Client: The target is UPF0102 protein DDY70_00505 from Eubacteriales: MKILDLLTPKRITGNYGEKQAAKYLRRHGYKILARNYVAAGAEIDLVARTRDTTVFVEVKTRREGHESPCEPRPASAVTPEKQRKIISAARAFMRRERAVSRLRFDIAEVILYDEKKPKVKEIRHLISAFSLDTAYQR

The starting antibody Fv, numbered sequentially along each chain, is: VH: QVQLQESGPGLVKPSETLSLTCAVSGYSILRLFYTGWIRQPPGKGLEWIGSILALVLTDYNPSLKSRVTISVDTSKNQFSLKLSSVTAADTAVYYCAGETSTVPGTENWGQGTLVTVSS VL: QSVLTQPPSVSAAPGQKVTISCSGSSSNIGSNYVSWYQQLPGTAPKLLIYDNNKRPSGIPDRFSGSKSGTSATLGITGLQTGDEADYYCGTWDDSNHLVFGGGTKLEIK

Backbone model:
């Protein structure tokens, strides 16, 4: 990630979306374990825990009225290659934390009002959006 | 501290399946973050065979993965190795290893068992 | 050939210090934690160092580990005859495979 990417409006909106997704998850009983976790050549937007499950969350931010990346199916919103990268980073996370838990891969879609200042309209939490099966299927 | 003990036949005929069991004591296998198998041919170095992380993430050495299966039996507090179609090159001391999820730096190895592949 | 490169042997006198190197790549040592193992003659390997530089309970502080770039180093000070053993480095790689060095035989003269 380059410094110039951090200064673009798209990057600023993405950072806001990630913060809002983290707040949403905390309100719904999740503990946030990490943000922007980098390992094994990949990045996981959020790592969270709920009871006996560690949840790896991809955050997708869009403005209202734009096409949803999560349709027609949640699994298609993340390419198989990206799914494999996320899973490889999740394996690294589990090794480092020495965690024994169930694993789950979710998408949090953050929908903003179509206005200059970012403001959340809705967050859609797509539980179990992909798995080892979908990542390694041909 | 977790204790591990390998068991199984010490002699296996070529082309047959090598089968070993690791008995876990001192802790429930459900609390092991890492369970794995490593081998060491006589006079040589360590070779990782495969492992199960967090009881669900199975990985195998690519050079062996077509012939190897690692499994867990939680009711017996054991995990197992099967290596099919063995040859003399599979003669080695076989170790099981494990690490608890509650305390870092607790990786422990069994004492090892020599498996000889010979006709 | 082992994925990680270690010298085949090192030697030193009692009371001295020694270092053992372990050279790898960006996809293993460069991005993953390194462990070190001691294998006394006729015994199973024993964890000596984990997470690059941390000691398990019961390992004296004369054993130390460090990592810089794609290389790791085991340091042993105050050498004793009981330290004569084979020493292995190990790390996970970015494909989630566990890889080892070829081992270094420490001789106490």
């Amino acid at each position: 990630m380059k410094i110039l990417d951090l200064l673009t409006p798209k990057r600023i909106t993405g950072n806001y979306g990630e913060k809002q997704a983290a707040k949403y998850l905390r309100r719904h009983g999740y503990k946030i374990l990490a943000r922007n976790y980098v390992a094994a050549g990949a990045e996981i937007d959020l790592v969270a825990r709920t009871r006996d499950t560690t949840v790896f969350v991809e955050v997708k931010t869009r403005r209202e009225g734009h096409e949803s990346p999560c349709e027609p199916r949640p699994a298609s919103a993340v390419t198989p290659e990206k799914q494999r990268k996320i899973i490889s980073a999740a394996r690294a996370f589990m090794r480092r934390e020495r965690a024994v838990s169930r694993l789950r891969f979710d998408i949090a879609e953050v929908i903003l009002y179509d206005e200059k200042k970012p403001k959340v309209k809705e967050i859609r939490h797509l539980i179990s959006a992909f798995s080892l099966d979908t990542a390694y299927q041909r | 501290q977790v204790q591990l003990q390998e068991s199984g036949p010490g002699l296996v005929k070529p082309s047959e399946t090598l089968s070993l069991t690791c008995a876990v004591s001192g802790y429930s296998i459900l609390r092991l973050f890492y369970t794995g198998w490593i081998r060491q041919p006589p006079g040589k170095g360590l070779e990782w065979i495969g492992s199960i992380l967090a009881l669900v993430l199975t990985d195998y050495n690519p050079s062996l993965k077509s012939r190897v299966t690692i499994s867990v039996d939680t009711s017996k507090n054991q995990f197992s190795l099967k290596l099919s179609s063995v040859t003399a090159a599979d003669t080695a001391v076989y170790y099981c290893a494990g690490e608890t999820s509650t305390v870092p730096g607790t990786e422990n190895w069994g004492q090892g068992t020599l498996v000889t592949v010979s006709s | 050939q082992s994925v990680l490169t270690q010298p085949p042997s090192v030697s030193a006198a009692p009371g001295q210090k020694v270092t053992i190197s372990c050279s790898g790549s960006s996809s293993n040592i460069g991005s993953n934690y390194v462990s070190w193992y001691q294998q006394l003659p006729g015994t199973a390997p024993k964890l000596l160092i984990y997470d690059n530089n941390k000691r398990p309970s019961g390992i004296p502080d004369r054993f130390s580990g460090s990592k810089s770039g794609t290389s790791a180093t085991l340091g042993i000070t105050g050498l004793q005859t009981g330290d004569e053993a084979d020493y292995y480095c190990g790390t996970w790689d970015d494909s989630n495979h566990l890889v080892f060095g070829g081992g270094t035989k420490l001789e106490i003269k």

Consultant: Every structure and effect on binding here is a model's prediction, with nothing measured.

Client: The first step swaps A to L at heavy position 54, V to A at heavy 56 and N to Y at light 96. What happens?

Consultant: Heavy A54 grazes target M94 and A99 through S101, heavy V56 rests on target L103, and light N96 meets target R91 and hydrogen-bonds to R95. The variant is a poorer predicted binder. Its placement is uncertain, so no swap can be singled out.

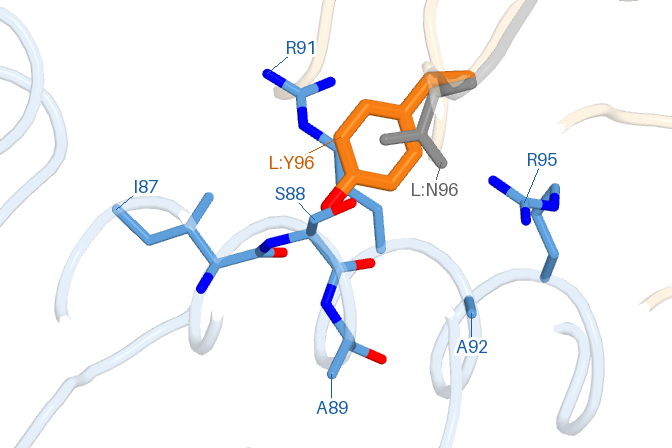
Light N to Y at 96, overlaid on the earlier pose near target R91 and R95, with the old side chain gray, the new orange and the target blue. Here and below, any dashes link polar atoms that lie close in one sampled model; the text follows the consensus of the predictions, so the two can differ.

Client: What about that same light swap with F to H at heavy 33 and S to E at heavy 101?

Consultant: Heavy F33 lies against target M94, R95 and R98, while heavy S101 brushes R98 and V100. This is inferior by the score, again with no dependable structure.

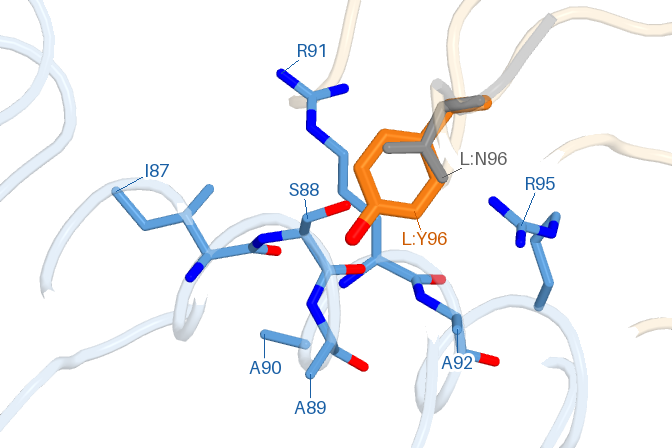
Light N to Y at 96, overlaid on the earlier pose beside target R91, A92 and R95.

Client: And P to Y at heavy 104, with N to W at light 96?

Consultant: Heavy P104 leans on target R98, and light N96 on R91 and R95. The pair is predicted to impair binding, leaving the pose unresolved. All three variants with a ring at light 96 lose, which may reflect crowding, though each has other swaps.

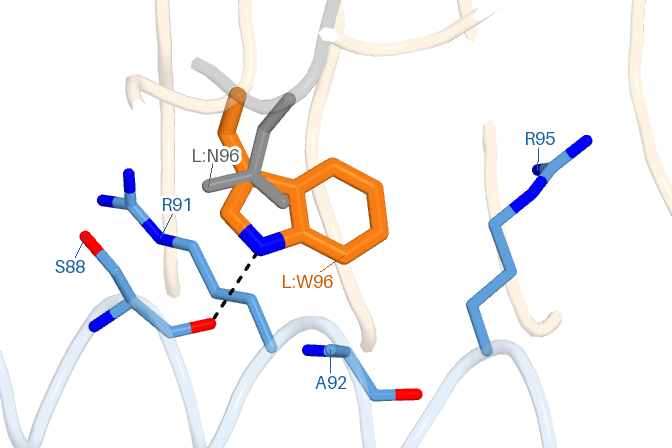
Light N to W at 96, near target R91 and R95.

Client: Next come F to M at heavy 33, E to Y at heavy 99 and D to E at light 51.

Consultant: Heavy E99 and light D51 both form salt bridges with target R98, which heavy F33 also touches. The step is expected to reduce affinity. No reliable complex emerges, but removing one charge partner and lengthening the other could unsettle that arginine.

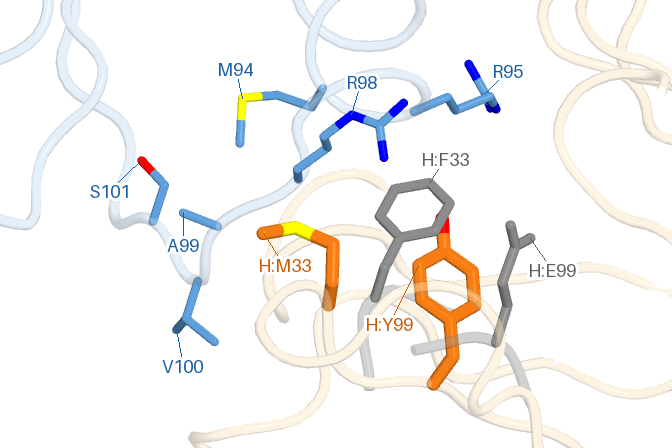
Heavy F to M at 33 and E to Y at 99, near target M94, R95 and R98.

Client: How about A to L at heavy 54, with T to R at heavy 102?

Consultant: The alanine only skims the patch around target M94 and V100, and the threonine has no lasting contact. This is a better predicted binder and becomes the baseline. Heavy L54 now nestles against M94 and V100, plausibly filling hydrophobic space that alanine leaves open. Heavy R102 stays unengaged, though its share cannot be separated. Heavy F33 gains target V100 and light N32 bonds to target R96, while heavy V56 loses L103.

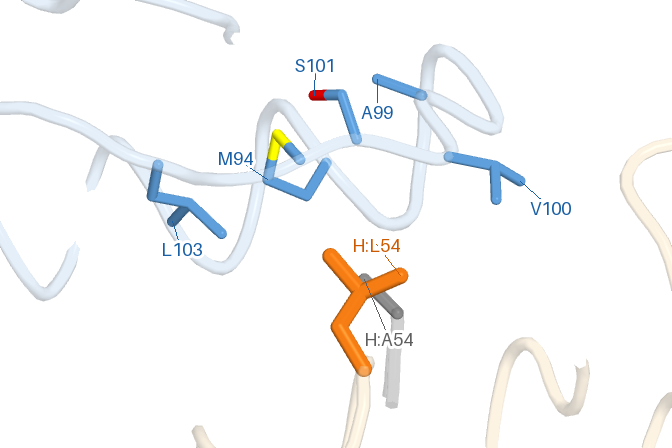
Heavy A to L at 54, beside target M94 and V100.

Client: From there, R to I at heavy 102 and W to I at light 92?

Consultant: Heavy R102 has no steady partner, whereas light W92 lies against target R95. The result is far inferior by the score. There is no trustworthy pose, but isoleucine may be a poor substitute for a broad ring against arginine.

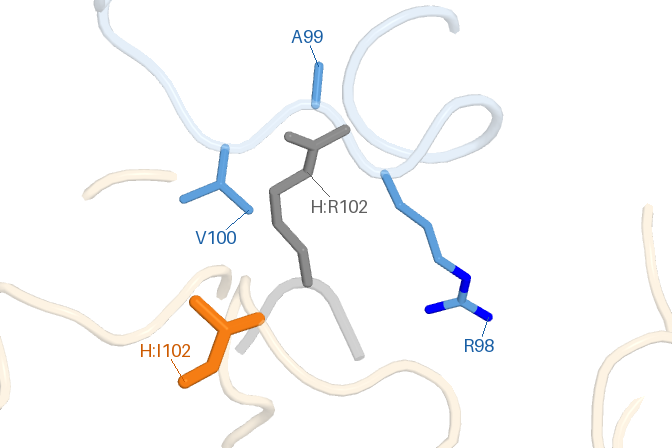
Heavy R to I at 102, overlaid on the earlier pose near target R98 and V100.

Client: What of F to L at heavy 33, L to F at heavy 57 and S to Y at light 31?

Consultant: Heavy F33 contacts target R95, R98 and V100, heavy L57 contacts R91 and L103, and light S31 grazes R96. Together the swaps are predicted to improve binding greatly, and all enter the baseline. Heavy F57 adds target I87 and L132, heavy L33 keeps R98 and V100, and light Y31 makes a backbone hydrogen bond with R96. Wider hydrophobic coverage may outweigh the hydrogen bonds light N96 loses to target S88 and R95, but the credit is shared.

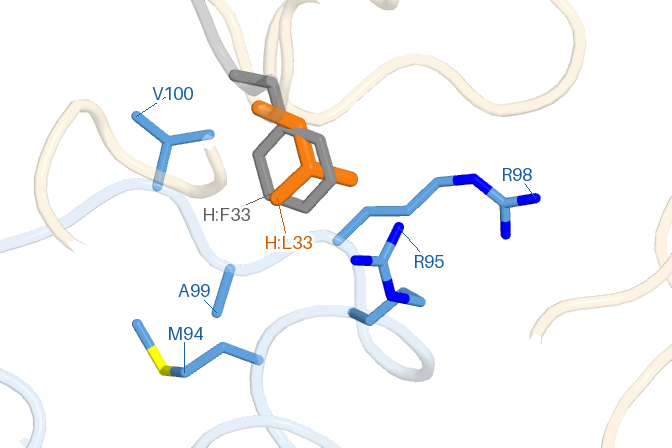
Heavy F to L at 33, near target R95, R98 and V100.

Client: Then V to P at heavy 56, R to K at heavy 102 and N to D at light 32?

Consultant: Heavy V56 brushes target L132, heavy R102 is unengaged, and light N32 skims target R95 and R96. The combination is expected to reduce affinity. Yet light D32 forms salt bridges with both arginines, heavy P56 meets L132, and heavy K102 bonds backbone to backbone with target R98. Light N96 does lose R91, but the contacts leave the decline largely unexplained.

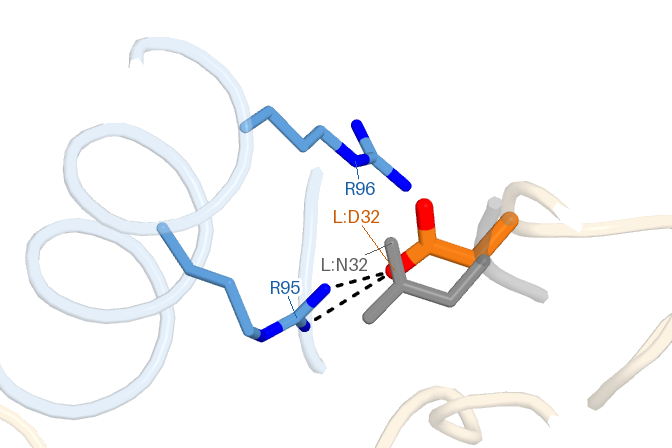
Light N to D at 32, beside target R95 and R96.

Client: In the light chain, what about Y to W at position 33, D to Y at 51 and W to Q at 92?

Consultant: These respectively graze target R96, pair with R98 and rest on R95. The variant is a much poorer predicted binder. It cannot be placed reliably, perhaps because three arginine partners change at once.

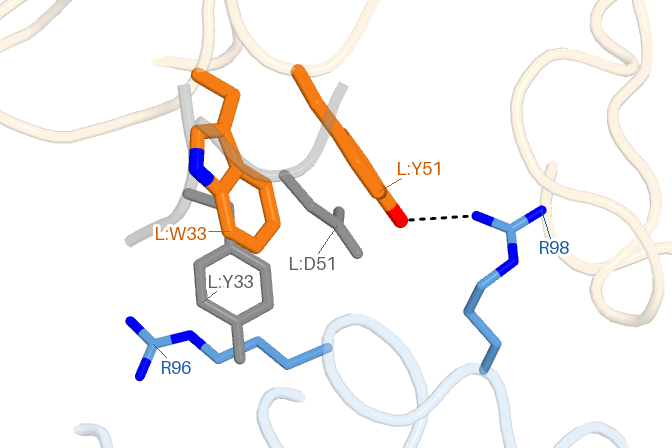
Light D to Y at 51 and Y to W at 33, near target R96 and R98.

Client: And L to F at heavy 53 alone?

Consultant: The leucine touches target R91. Phenylalanine is superior by the score and joins the baseline. It spans R91, M94 and R95, while heavy L54 gains target L103. A flat ring probably suits this helix face, formed by methionine and the long arginine stems.

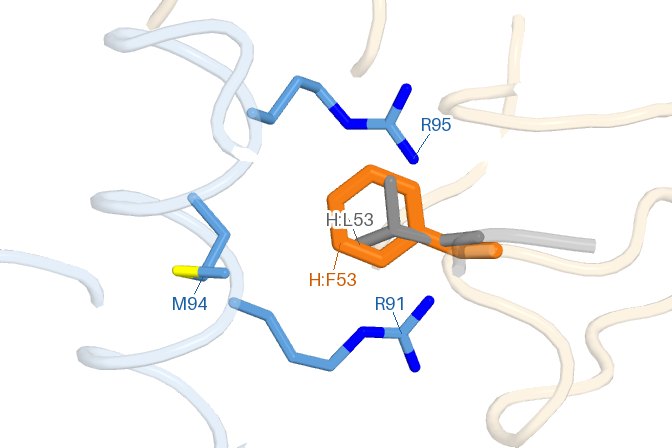
Heavy L to F at 53, against target R91, M94 and R95.

Client: What about L to N at heavy 32 and L to M at heavy 54?

Consultant: Heavy L32 skims target V100, and heavy L54 sits against M94, V100 and L103. The pair is predicted to impair binding. Heavy N32 still skims V100, and heavy M54 keeps all three partners and adds S101. Methionine's flexibility or asparagine's polarity might cost something, but the contacts do not say.

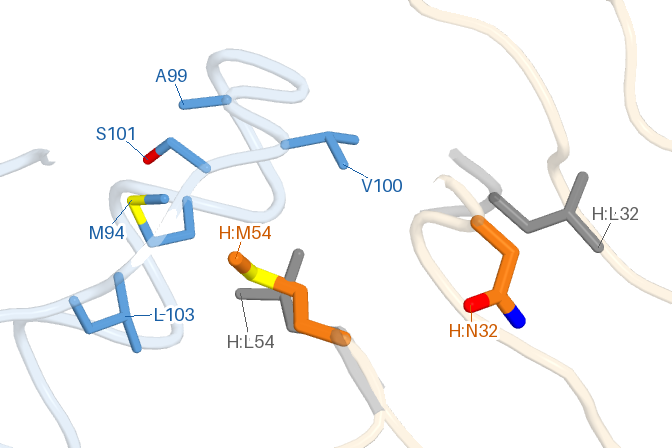
Heavy L to M at 54 and L to N at 32, near target M94, V100 and L103.

Client: Suppose the swap is F to Y at heavy 53?

Consultant: That ring covers target R91, M94 and R95. Tyrosine is expected to reduce affinity sharply, and the pose becomes uncertain. Only a hydroxyl is added, so the site probably lacks room or a bonding partner for it.

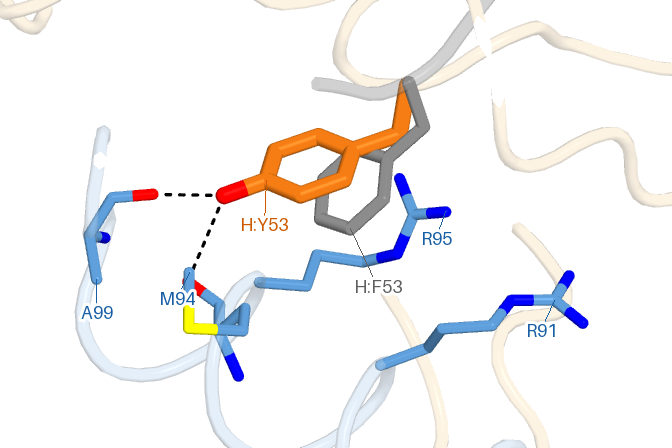
Heavy F to Y at 53, near target R91, M94 and R95.

Client: How about F to L at heavy 57, P to Y at heavy 104 and Y to P at light 31?

Consultant: Heavy F57 covers target I87, R91, L103 and L132, heavy P104 meets R98, and light Y31 has its backbone bond with R96. This step is far inferior by the score. No dependable structure results, though shrinking heavy 57 plausibly gives up hydrophobic coverage, and proline could distort the light loop.

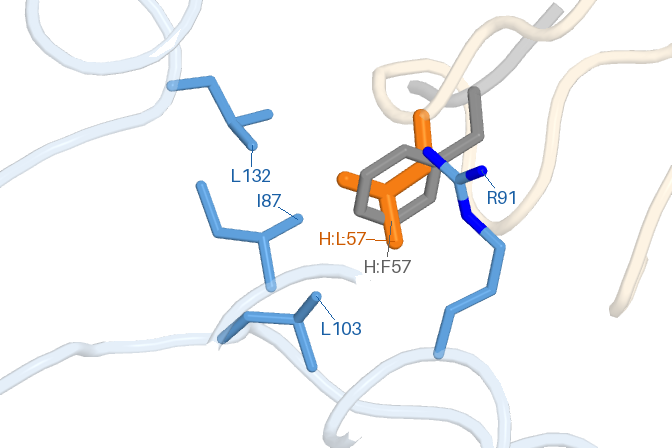
Heavy F to L at 57, near target I87, R91, L103 and L132.

Client: Now take L to N at heavy 30, L to V at heavy 32 and D to T at light 51.

Consultant: Both leucines brush target V100, and light D51 has its salt bridge with R98. The trio is a better predicted binder and becomes the baseline. Light T51 hydrogen-bonds to R98, heavy V32 still brushes V100, and heavy N30 has no steady contact. Light Y33 settles on target R96, while heavy P104 loses R98. With heavy E99 supplying a charge, a neutral second partner may suffice for R98, though the gain has no clear source.

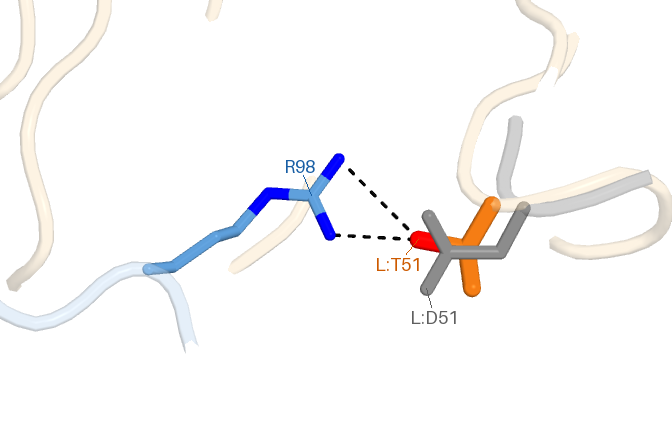
Light D to T at 51, beside target R98.

Client: And L to H at heavy 33, F to W at heavy 57 and W to Y at light 92?

Consultant: Heavy L33 touches target R98 and V100, heavy F57 covers I87, R91, L103 and L132, and light W92 meets R95. The swaps are predicted to impair binding. All those contacts persist, and heavy H33 adds a hydrogen bond to the target M94 backbone. Burying a polar ring may cost more than that bond repays, but no swap is isolated.

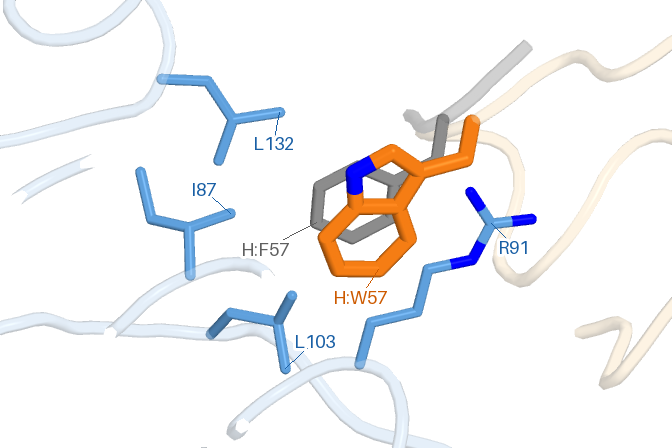
Heavy F to W at 57, against target I87, R91, L103 and L132.

Client: What about L to Y at heavy 33 alone?

Consultant: Leucine there rests on target R98 and V100. Tyrosine makes a much poorer predicted binder. It keeps both and bonds to the target R95 backbone, and heavy P104 regains R98, but light T51 loses its bond to R98. The bulkier ring may nudge that arginine aside.

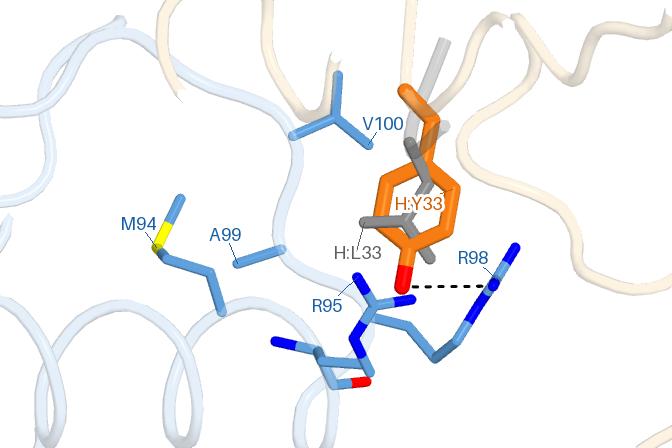
Heavy L to Y at 33, near target R95, R98 and V100.

Client: And L to Y at heavy 54?

Consultant: This leucine fits against target M94, V100 and L103. The swap is expected to reduce affinity greatly, and no convincing pose remains. Tyrosine is probably too large or polar for that patch.

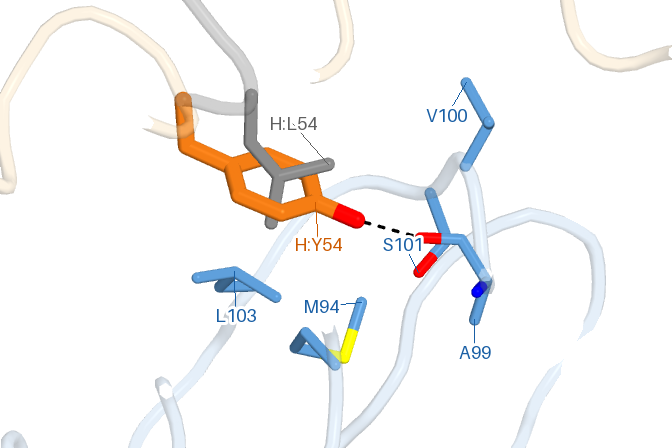
Heavy L to Y at 54, near target M94, V100 and L103.

Client: Which design comes out best?

Consultant: The baseline carrying heavy N30, V32, L33, F53, L54, F57 and R102, with light Y31 and T51. It is far superior to the start by the score, with a confidently modelled interface: VH: QVQLQESGPGLVKPSETLSLTCAVSGYSINRVLYTGWIRQPPGKGLEWIGSIFLLVFTDYNPSLKSRVTISVDTSKNQFSLKLSSVTAADTAVYYCAGETSRVPGTENWGQGTLVTVSS VL: QSVLTQPPSVSAAPGQKVTISCSGSSSNIGYNYVSWYQQLPGTAPKLLIYTNNKRPSGIPDRFSGSKSGTSATLGITGLQTGDEADYYCGTWDDSNHLVFGGGTKLEIK

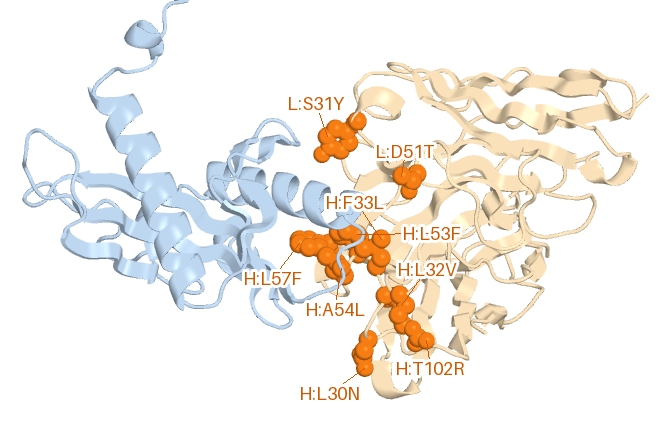
The whole final complex, target pale blue and binder pale orange, with side chains that differ from the start as orange spheres.

Client: So what does this target want?

Consultant: The predictions favor hydrophobic side chains of closely matched size in the heavy chain: phenylalanine at 53 against target R91, M94 and R95, leucine at 54 against M94, V100 and L103, phenylalanine at 57 reaching I87 and L132, and leucine at 33 beside R98 and V100.

The favored design also gives the target's arginines partners. Heavy D59 and E99 supply negative charges for R91 and R98, and light T51 adds a hydrogen bond to R98. Light N96 meets R91, light W92 covers R95, and light Y31 and Y33 engage R96.

The predictions most clearly disfavor tyrosine at heavy 33, 53 or 54. More tentatively, they argue against rings at light 96 and against replacing light W92. Extra salt bridges or hydrogen bonds do not by themselves ensure a better predicted binder.